Nanobody variants against a bacterial glycerophosphoryl diester phosphodiesterase

This site on bacterial glycerophosphoryl diester phosphodiesterase posed a mixed chemical problem. Its helices placed a glutamate and glutamines among leucines, beside a loop of proline and threonines. Covering nonpolar surface generally pays, but polar groups buried along with it need hydrogen bonds to replace the water they lose.

Target sequence: MQIIAHRGASGDYPENTLLAIEQAVLQGADAVEIDVFAVDGELIVIHDHHLARTTNGSGSIYQHSLAQLQQLDAGRGQRIPTLWQVLQLLAPTTLWLNIELKGDNTVAPLLSLLKRAERELQFDVNRLLISSFNHHLLAALKQQQPALKLGALTASLAIDYAAFARQLNAYSVNCDVSFINQAFVADAKARGLKVYVYTVDQADDIARMAEYGVDGIFSNYPARSRQQLAAQP

Starting nanobody: EVQLVESGGGVVQPGGSLRLSCAASGFTLSIYYMYWYRQAAGIERELIATIGILGYTWYVDSVKGRFTISRDNSENTMYLQMNSLRAEDTGLYYCARGRTYSPGILYWGQGTLVTVSS

Structure prediction before any mutation:
């Protein structure tokens, strides 16, 4: 079972910052997950489209220029990163990267940036998982770059379980710990899908995910979660 | 050509201190993940400390609070300050550099011997 650092090592460090991401590397996470929006043609790393929860700014990201956003404090003096900065940081590591697309305008700048990353950083596309709750973004990506691994996110337990992810020809189905069950995992595996579960930080949930045989978990505490996983009977 | 040269090893009593140095040449140290490993007799090399590109640090639990990794970019040198040394800290200490754009260790130093004995 792989451990994916949710917004970096976000339990102890400011989420979606270079600090939290480098800490995930240092703590031995298998992967990092981040959230991206497009502003002024650049991909920026932040979860909310409003600034107040994680920064000293206010209002929507779209009410600001990129230059204004880059001046904000995203916690402990960290800045809102660009996706390019994250790729530079992870390129010399073993980790794979889950990029969650949040905005409708993210597909074109993502494809352009990933081409640059492959050329300039030798960042293999096989180290990437591109996920979204907006499955139309995933369909557009699959059409334009069929080699990309896609993660179909859901916040609901569909009557036909993981059928939607199979319809997208996704690599994985990414689902909520609160509703996942063994029948869903069995259905997803029968369809040839990887199963990733968010957000799993509690010891009993980690044990349950291991028992279900899920392929990975998103955790805010990558080192703690690995330690708890290693303690399983 | 890339070289890593460790120094500062020696014999010390339990509770003592040593400072190890890793002089790097042929590359800029600050743009790589840099590592300290140790190897006790008959055991595989153990990763004990890491310094990241942004300067953040990690330690294995057995040395946390006693050892401090650091670097001096102007001297292109990495350090390991070892305090409160114990008999189980005895071994060869290696510095290492990762690859530029792929995983794994690409370069190792020669090692410096640390002996903690009463």
């Amino acid at each position: 079972m792989q451990i994916i650092a949710h917004r970096g090592a976000s339990g102890d460090y400011p989420e979606n910052t270079l600090l939290a991401i480098e800490q995930a590397v240092l703590q031995g996470a298998d992967a990092v997950e981040i959230d991206v929006f497009a502003v002024d043609g650049e991909l920026i790393v932040i979860h909310d489209h409003h600034l107040a929860r994680t920064t000293n700014g206010s209002g929507s990201i779209y009410q600001h220029s990129l230059a204004q956003l880059q001046q904000l404090d995203a916690g402990r003096g960290q800045r809102i990163p660009t996706l390019w900065q994250v790729l530079q940081l992870l390129a010399p590591t073993t980790l794979w990267l889950n990029i969650e697309l949040k905005g409708d305008n993210t597909v074109a700048p993502l494809l352009s940036l990933l081409k640059r990353a492959e050329r300039e950083l030798q960042f293999d596309v096989n180290r990437l998982l591109i996920s979204s709750f907006n499955h139309h973004l995933l369909a557009a990506l699959k059409q334009q770059q069929p080699a990309l691994k896609l993660g179909a996110l859901t916040a609901s337990l569909a009557i036909d379980y993981a059928a939607f992810a199979r319809q997208l020809n996704a690599y994985s189905v990414n689902c909520d710990v609160s509703f996942i069950n063994q029948a869903f995992v069995a259905d997803a595996k029968a369809r040839g899908l990887k199963v990733y579960v968010y957000t799993v930080d509690q010891a009993d949930d980690i044990a349950r995910m291991a028992e279900y045989g899920v392929d990975g978990i998103f955790s805010n505490y990558p080192a703690r979660s690995r330690q708890q996983l290693a303690a399983q009977p | 050509e890339v070289q890593l040269v460790e120094s500062g090893g020696g014999v010390v009593q339990p509770g003592g201190s040593l400072r190890l140095s890793c002089a790097a040449s042929g590359f800029t140290l600050s743009i790589y993940y840099m590592y300290w490993y140790r190897q006790a007799a008959g055991i595989e090399r153990e990763l004990i400390a890491t310094i990241g590109i942004l300067g953040y640090t990690w330690y294995v639990d057995s040395v946390k609070g006693r050892f401090t990794i650091s670097r001096d970019n102007s001297e292109n040198t990495m350090y390991l300050q070892m305090n409160s040394l114990r008999a189980e800290d005895t071994g060869l200490y290696y510095c290492a550099r990762g690859r530029t754009y792929s995983p794994g260790i690409l370069y190792w130093g020669q090692g410096t011997l640390v002996t903690v004995s009463s």

All structures and outcomes here were computed, not measured in a lab. Numbering runs sequentially along each chain, with no antibody scheme. Each mutant was made from, and compared with, the best design so far, called the parent sequence.

1. Changing Gly52 to Ala and Pro103 to Leu in the binder greatly decreased its predicted affinity. In the parent sequence, Gly52 in CDR2 grazed the target's Glu22 and Leu26, while Pro103 in CDR3 rested on target Thr94. The mutant could not be placed reliably, and the pair alone did not show which change was responsible.

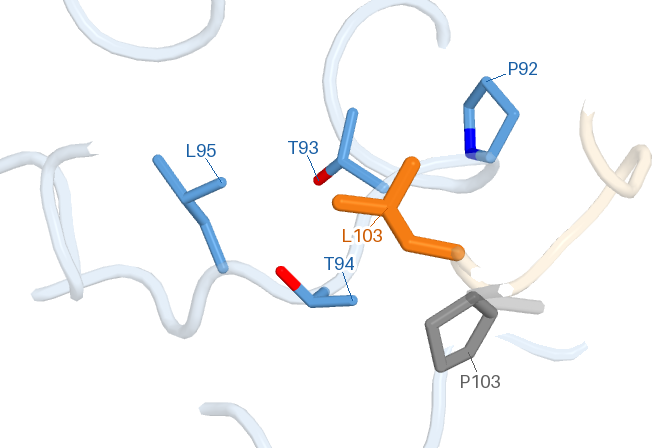
Pro103 to Leu, overlaid on the parent's pose, with the old side chain gray, the new one orange and target Pro92, Thr93, Thr94 and Leu95 blue. Only one of the repeated predictions is pictured each time, with dashes for its possible hydrogen bonds; some don't hold up in repeat predictions, and the text doesn't count them.

2. When introduced into CDR2, Ile53 to Leu had essentially no effect on predicted binding. Both isomers made a backbone hydrogen bond to the target's Glu22 and lay against its Pro92. Leucine also reached target Leu89, to no evident benefit, so Ile53 stayed.

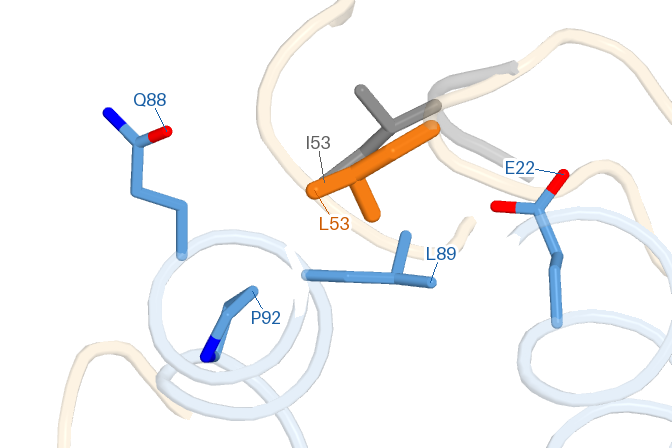
Ile53 to Leu beside target Glu22, Gln88, Leu89 and Pro92.

3. The modelled effect of Tyr33 to Ile, in CDR1, was a large reduction in binding. The tyrosine had hydrogen-bonded to target Glu22 and spanned the site from helical Val25 and Leu26 to Pro92 and Thr93 in the target's loop. Isoleucine gave no dependable pose, probably because a short, branched side chain could not replace the ring's reach.

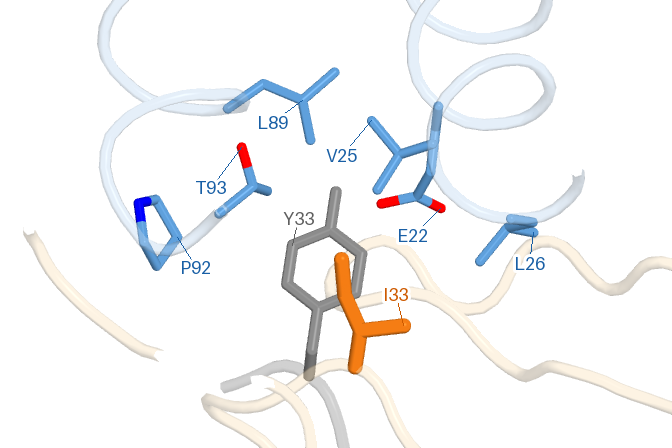
Tyr33 to Ile among target Glu22, Val25, Leu26, Pro92 and Thr93.

4. Tyr33 to Phe with Tyr101 to Leu was predicted to be unfavorable. The first change kept the ring but removed the hydroxyl that bonded to target Glu22. The second replaced a CDR3 ring that had lain against target Leu121 and Gln122. With no trustworthy complex to inspect, the loss could not be assigned to either.

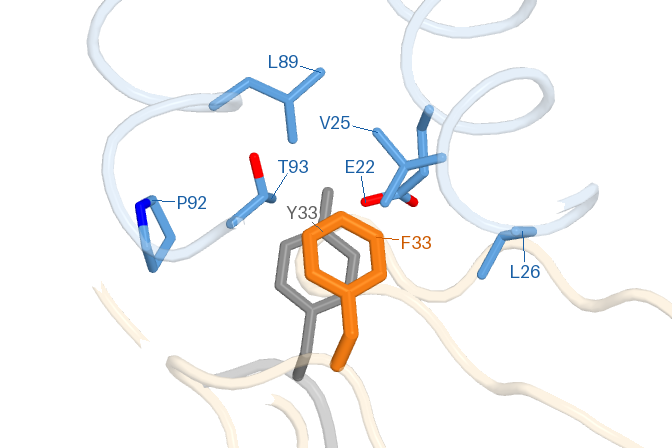
Tyr33 to Phe with target Glu22, Val25, Leu26, Pro92 and Thr93.

5. Introducing Tyr33 to Phe and Pro103 to Arg left predicted affinity about unchanged. Phe33 still touched target Glu22, Val25, Leu26 and Thr93 but lost the hydrogen bond and the Pro92 contact, and Arg103 gave up proline's contact with target Thr94. Elsewhere, the binder's Gly55 backbone bonded to Glu22, and its Tyr101 left target Leu121 and Gln122 for Thr94 and a backbone-to-backbone bond with Thr93. Phenylalanine was thus tolerated in this company, although a gain may have masked a loss. Neither change was kept.

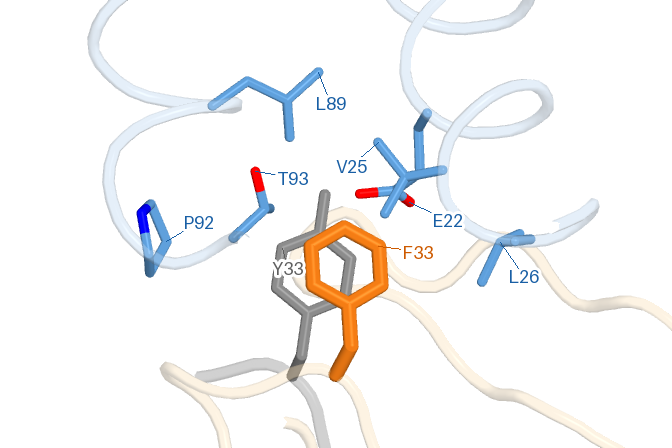
Tyr33 to Phe facing target Glu22, Val25, Leu26, Leu89, Pro92 and Thr93.

6. Together in CDR2, Tyr56 to Arg and Trp58 to Tyr severely impaired modelled binding. Tyr56 had covered target Leu19 and Glu22, bonding to target Gln78 and, through its backbone, to Glu22. Trp58 had leaned on target Leu26. No convincing pose emerged. A flexible cation may have been a poor cover for Leu19, but this pair did not separate the changes.

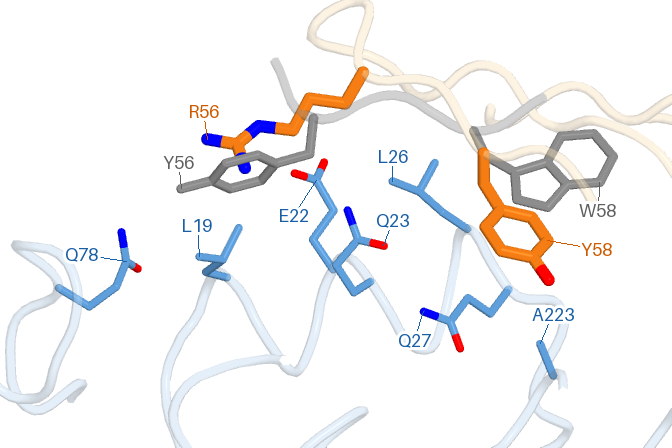
Tyr56 to Arg and Trp58 to Tyr near target Leu19, Glu22, Gln23, Leu26, Gln27 and Gln78.

7. Judged against the parent sequence, Gly52 to Ala alone caused a large reduction in predicted binding. Glycine had only brushed target Glu22 and Leu26, yet one added methyl left the binder without a reliable placement. Perhaps there was no room, or CDR2 needed a backbone shape that glycine adopts easily. This change could by itself have accounted for the first mutant's result.

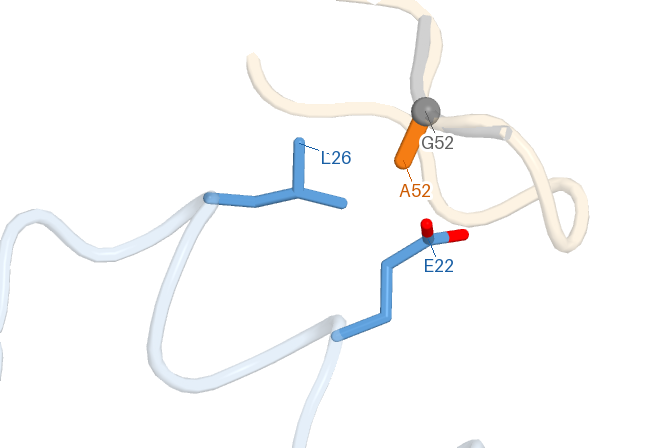
Gly52 to Ala, overlaid on the parent's pose, by target Glu22 and Leu26.

8. Tyr33 to Trp was computed to be strongly unfavorable. Tyrosine had fitted between the target's Glu22 helix and Pro92 loop, whereas tryptophan yielded no credible complex. Since isoleucine had also fared badly and phenylalanine had been tolerated in one pairing, the space seemed to suit a single six-membered ring.

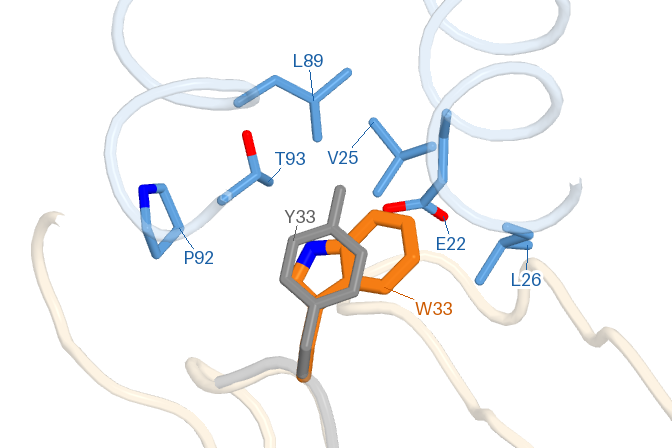
Tyr33 to Trp, overlaid on the parent's pose, among target Glu22, Val25, Leu26, Pro92 and Thr93.

9. Changing Trp58 to Tyr alone increased predicted affinity. The smaller ring kept the contact with target Leu26 and added Gln27, while the binder's Thr57 backbone gained a hydrogen bond to target Gln23. Binder Tyr33 lost touch with target Pro92, as did Tyr101 with Leu121 and Gln122. Tyrosine plausibly fitted this polar stretch of helix better, which pointed to Arg56 as the sixth mutant's liability. This mutant became the parent sequence.

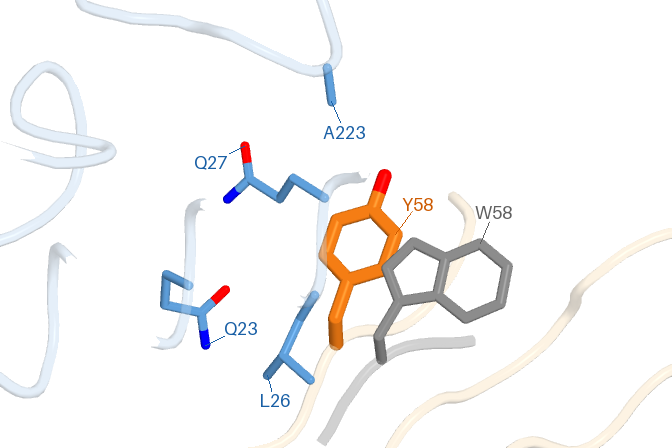
Trp58 to Tyr beside target Gln23, Leu26 and Gln27.

10. When introduced into this binder, Ile53 to His sharply impaired predicted binding. Isoleucine had sat against target Pro92 with its backbone bonded to target Glu22, and histidine gave no settled pose. Given leucine's earlier neutrality, the position appeared to prefer an aliphatic side chain to a polar ring.

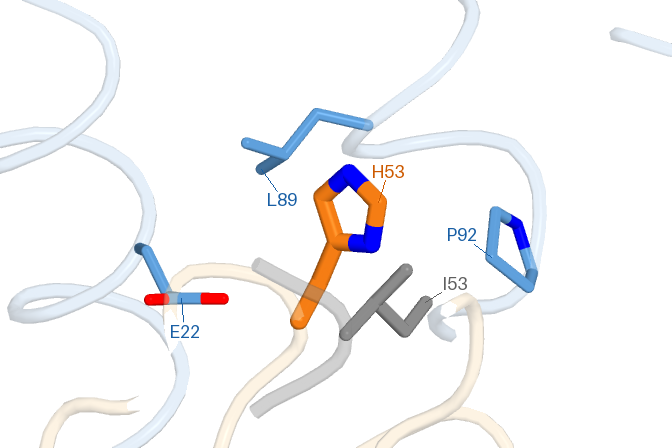
Ile53 to His near target Glu22, Leu89 and Pro92.

11. The computed effect of Pro103 to Arg alone was an improvement in binding. Proline by now only skimmed target Thr94, and arginine found no lasting partner. As in the fifth mutant, the binder's Gly55 backbone bonded to target Glu22, while here binder Tyr101 lost a contact with target Ala91. Arginine's own contacts did not explain the gain, which may have come through the shape of CDR3. Arg103 was carried forward.

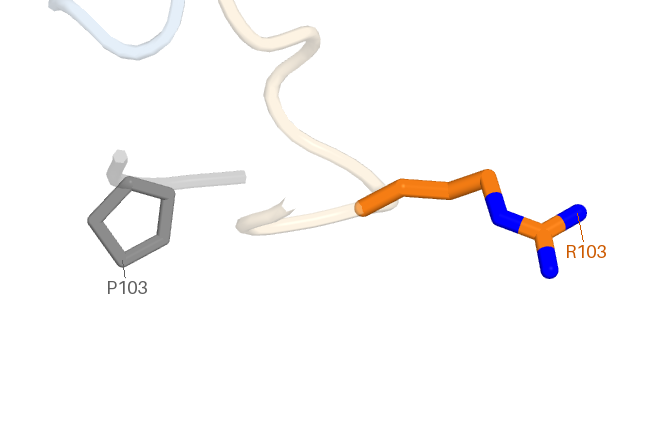
Pro103 to Arg, with the old binder overlaid on the new pose and no target residue near enough to draw.

12. Arg99 to Pro with Tyr101 to Trp, both in CDR3, was predicted to be favorable. Binder position 99 touched target Thr94 before and after. Trp101 retained tyrosine's backbone bond to target Thr93 and its contacts with Thr94 and Arg127, and also reached Leu95. The larger ring may have covered more surface and proline may have stiffened CDR3, but neither was tested alone. Both joined the parent sequence.

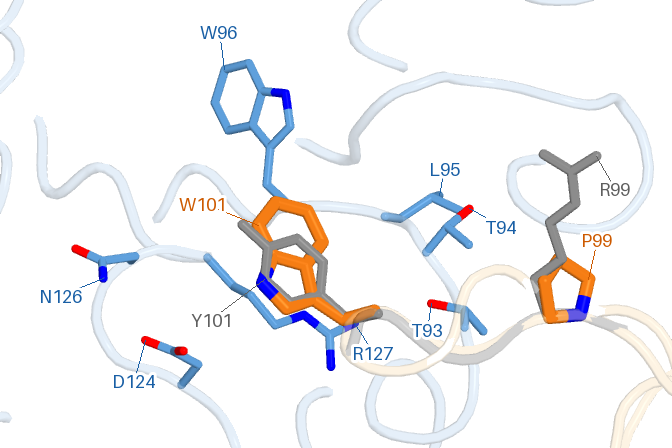
Arg99 to Pro and Tyr101 to Trp by target Thr93, Thr94, Leu95, Trp96 and Arg127.

13. Introducing Tyr33 to Thr and Tyr56 to Arg greatly decreased modelled affinity. Both binder rings had lain against target Glu22, with Tyr33 also covering Val25 and Leu26 and Tyr56 covering Leu19. Without them, no reliable complex formed in the prediction. Earlier mutants made both changes suspect, but their shares were unknown.

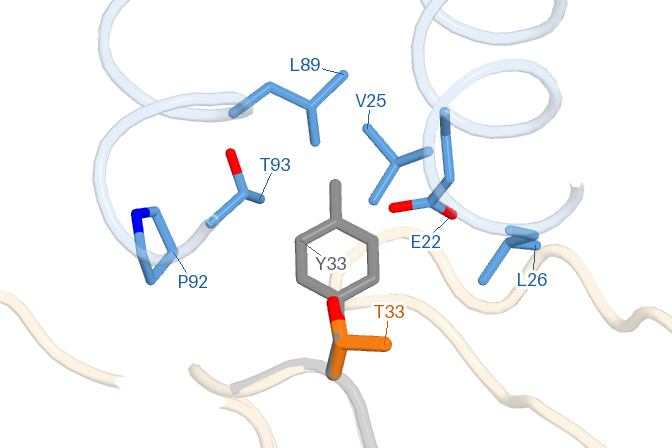
Tyr33 to Thr, overlaid on the parent's pose, with target Glu22, Val25, Leu26 and Thr93.

14. Made together, Tyr32 to Arg and Tyr58 to Gln improved predicted binding. In CDR1, Tyr32 had made no consistent contact, and Arg32 merely grazed target Pro92. Gln58 stayed on target Leu26, gave up Gln27 and hydrogen-bonded to Gln23, which lost its bond to the binder's Thr57 backbone. Pairing two glutamines made chemical sense, though a contribution from Arg32 could not be excluded. Both changes were kept.

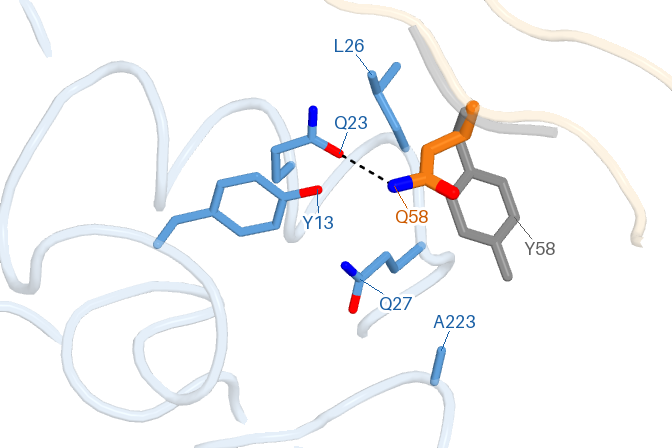
Tyr58 to Gln beside target Tyr13, Gln23, Leu26 and Gln27.

15. Against that parent sequence, the effect of Trp101 to Arg was a reduction in predicted binding. Tryptophan had lain across target Thr94, Leu95, Trp96 and Arg127, with its backbone bonded to Thr93. Arginine held none of these contacts, and binder Thr100 came away from target Pro92. Lost ring surface and repulsion from Arg127 were both plausible causes, and Trp101 stayed.

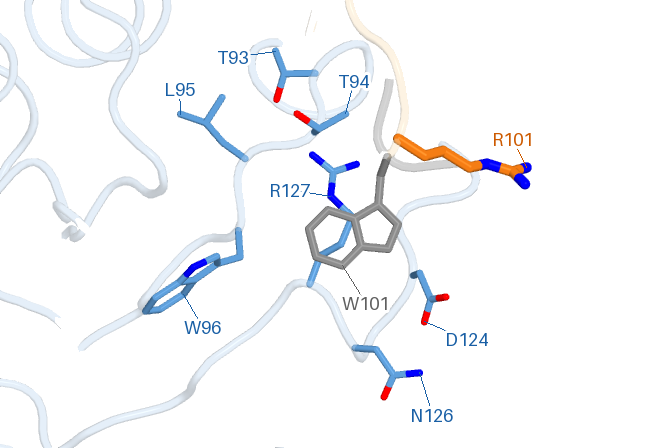
Trp101 to Arg near target Thr93, Thr94, Leu95, Trp96 and Arg127.

The best design overall was the fourteenth mutant, which had a confidently modelled interface and far better predicted binding than the start. Its net changes were Tyr32 to Arg, Trp58 to Gln, Arg99 to Pro, Tyr101 to Trp and Pro103 to Arg.

Final sequence: EVQLVESGGGVVQPGGSLRLSCAASGFTLSIRYMYWYRQAAGIERELIATIGILGYTQYVDSVKGRFTISRDNSENTMYLQMNSLRAEDTGLYYCARGPTWSRGILYWGQGTLVTVSS

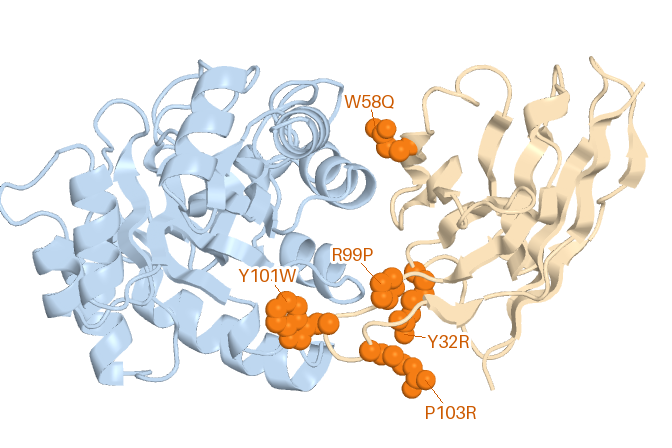
The final complex, with the target pale blue, the binder pale orange and side chains that differ from the start as orange spheres.

The predictions favored a binder that surrounded the target's Glu22 with hydrogen bonds, from the CDR2 backbone at positions 53 to 56 and from Tyr33, which in the final model also bonded to the backbone of target Leu89. Around that core, they favored glycine at binder position 52, an aliphatic residue at 53 and tyrosine at 56. The binder's Thr50 and Leu54, never varied, covered target leucines. Position 58 did well with tyrosine and, alongside Arg32, better with a glutamine that reached target Gln23 while staying on Leu26.

In CDR3, the predictions favored a large aromatic at 101, with its backbone paired to target Thr93, accompanied by Pro99 and Arg103. The changes to avoid were alanine at 52, histidine at 53, isoleucine or tryptophan at 33 and arginine at 101. Arginine at 56 was probably harmful too, while threonine at 33 and leucine at 101 or 103 appeared only in unfavorable pairs.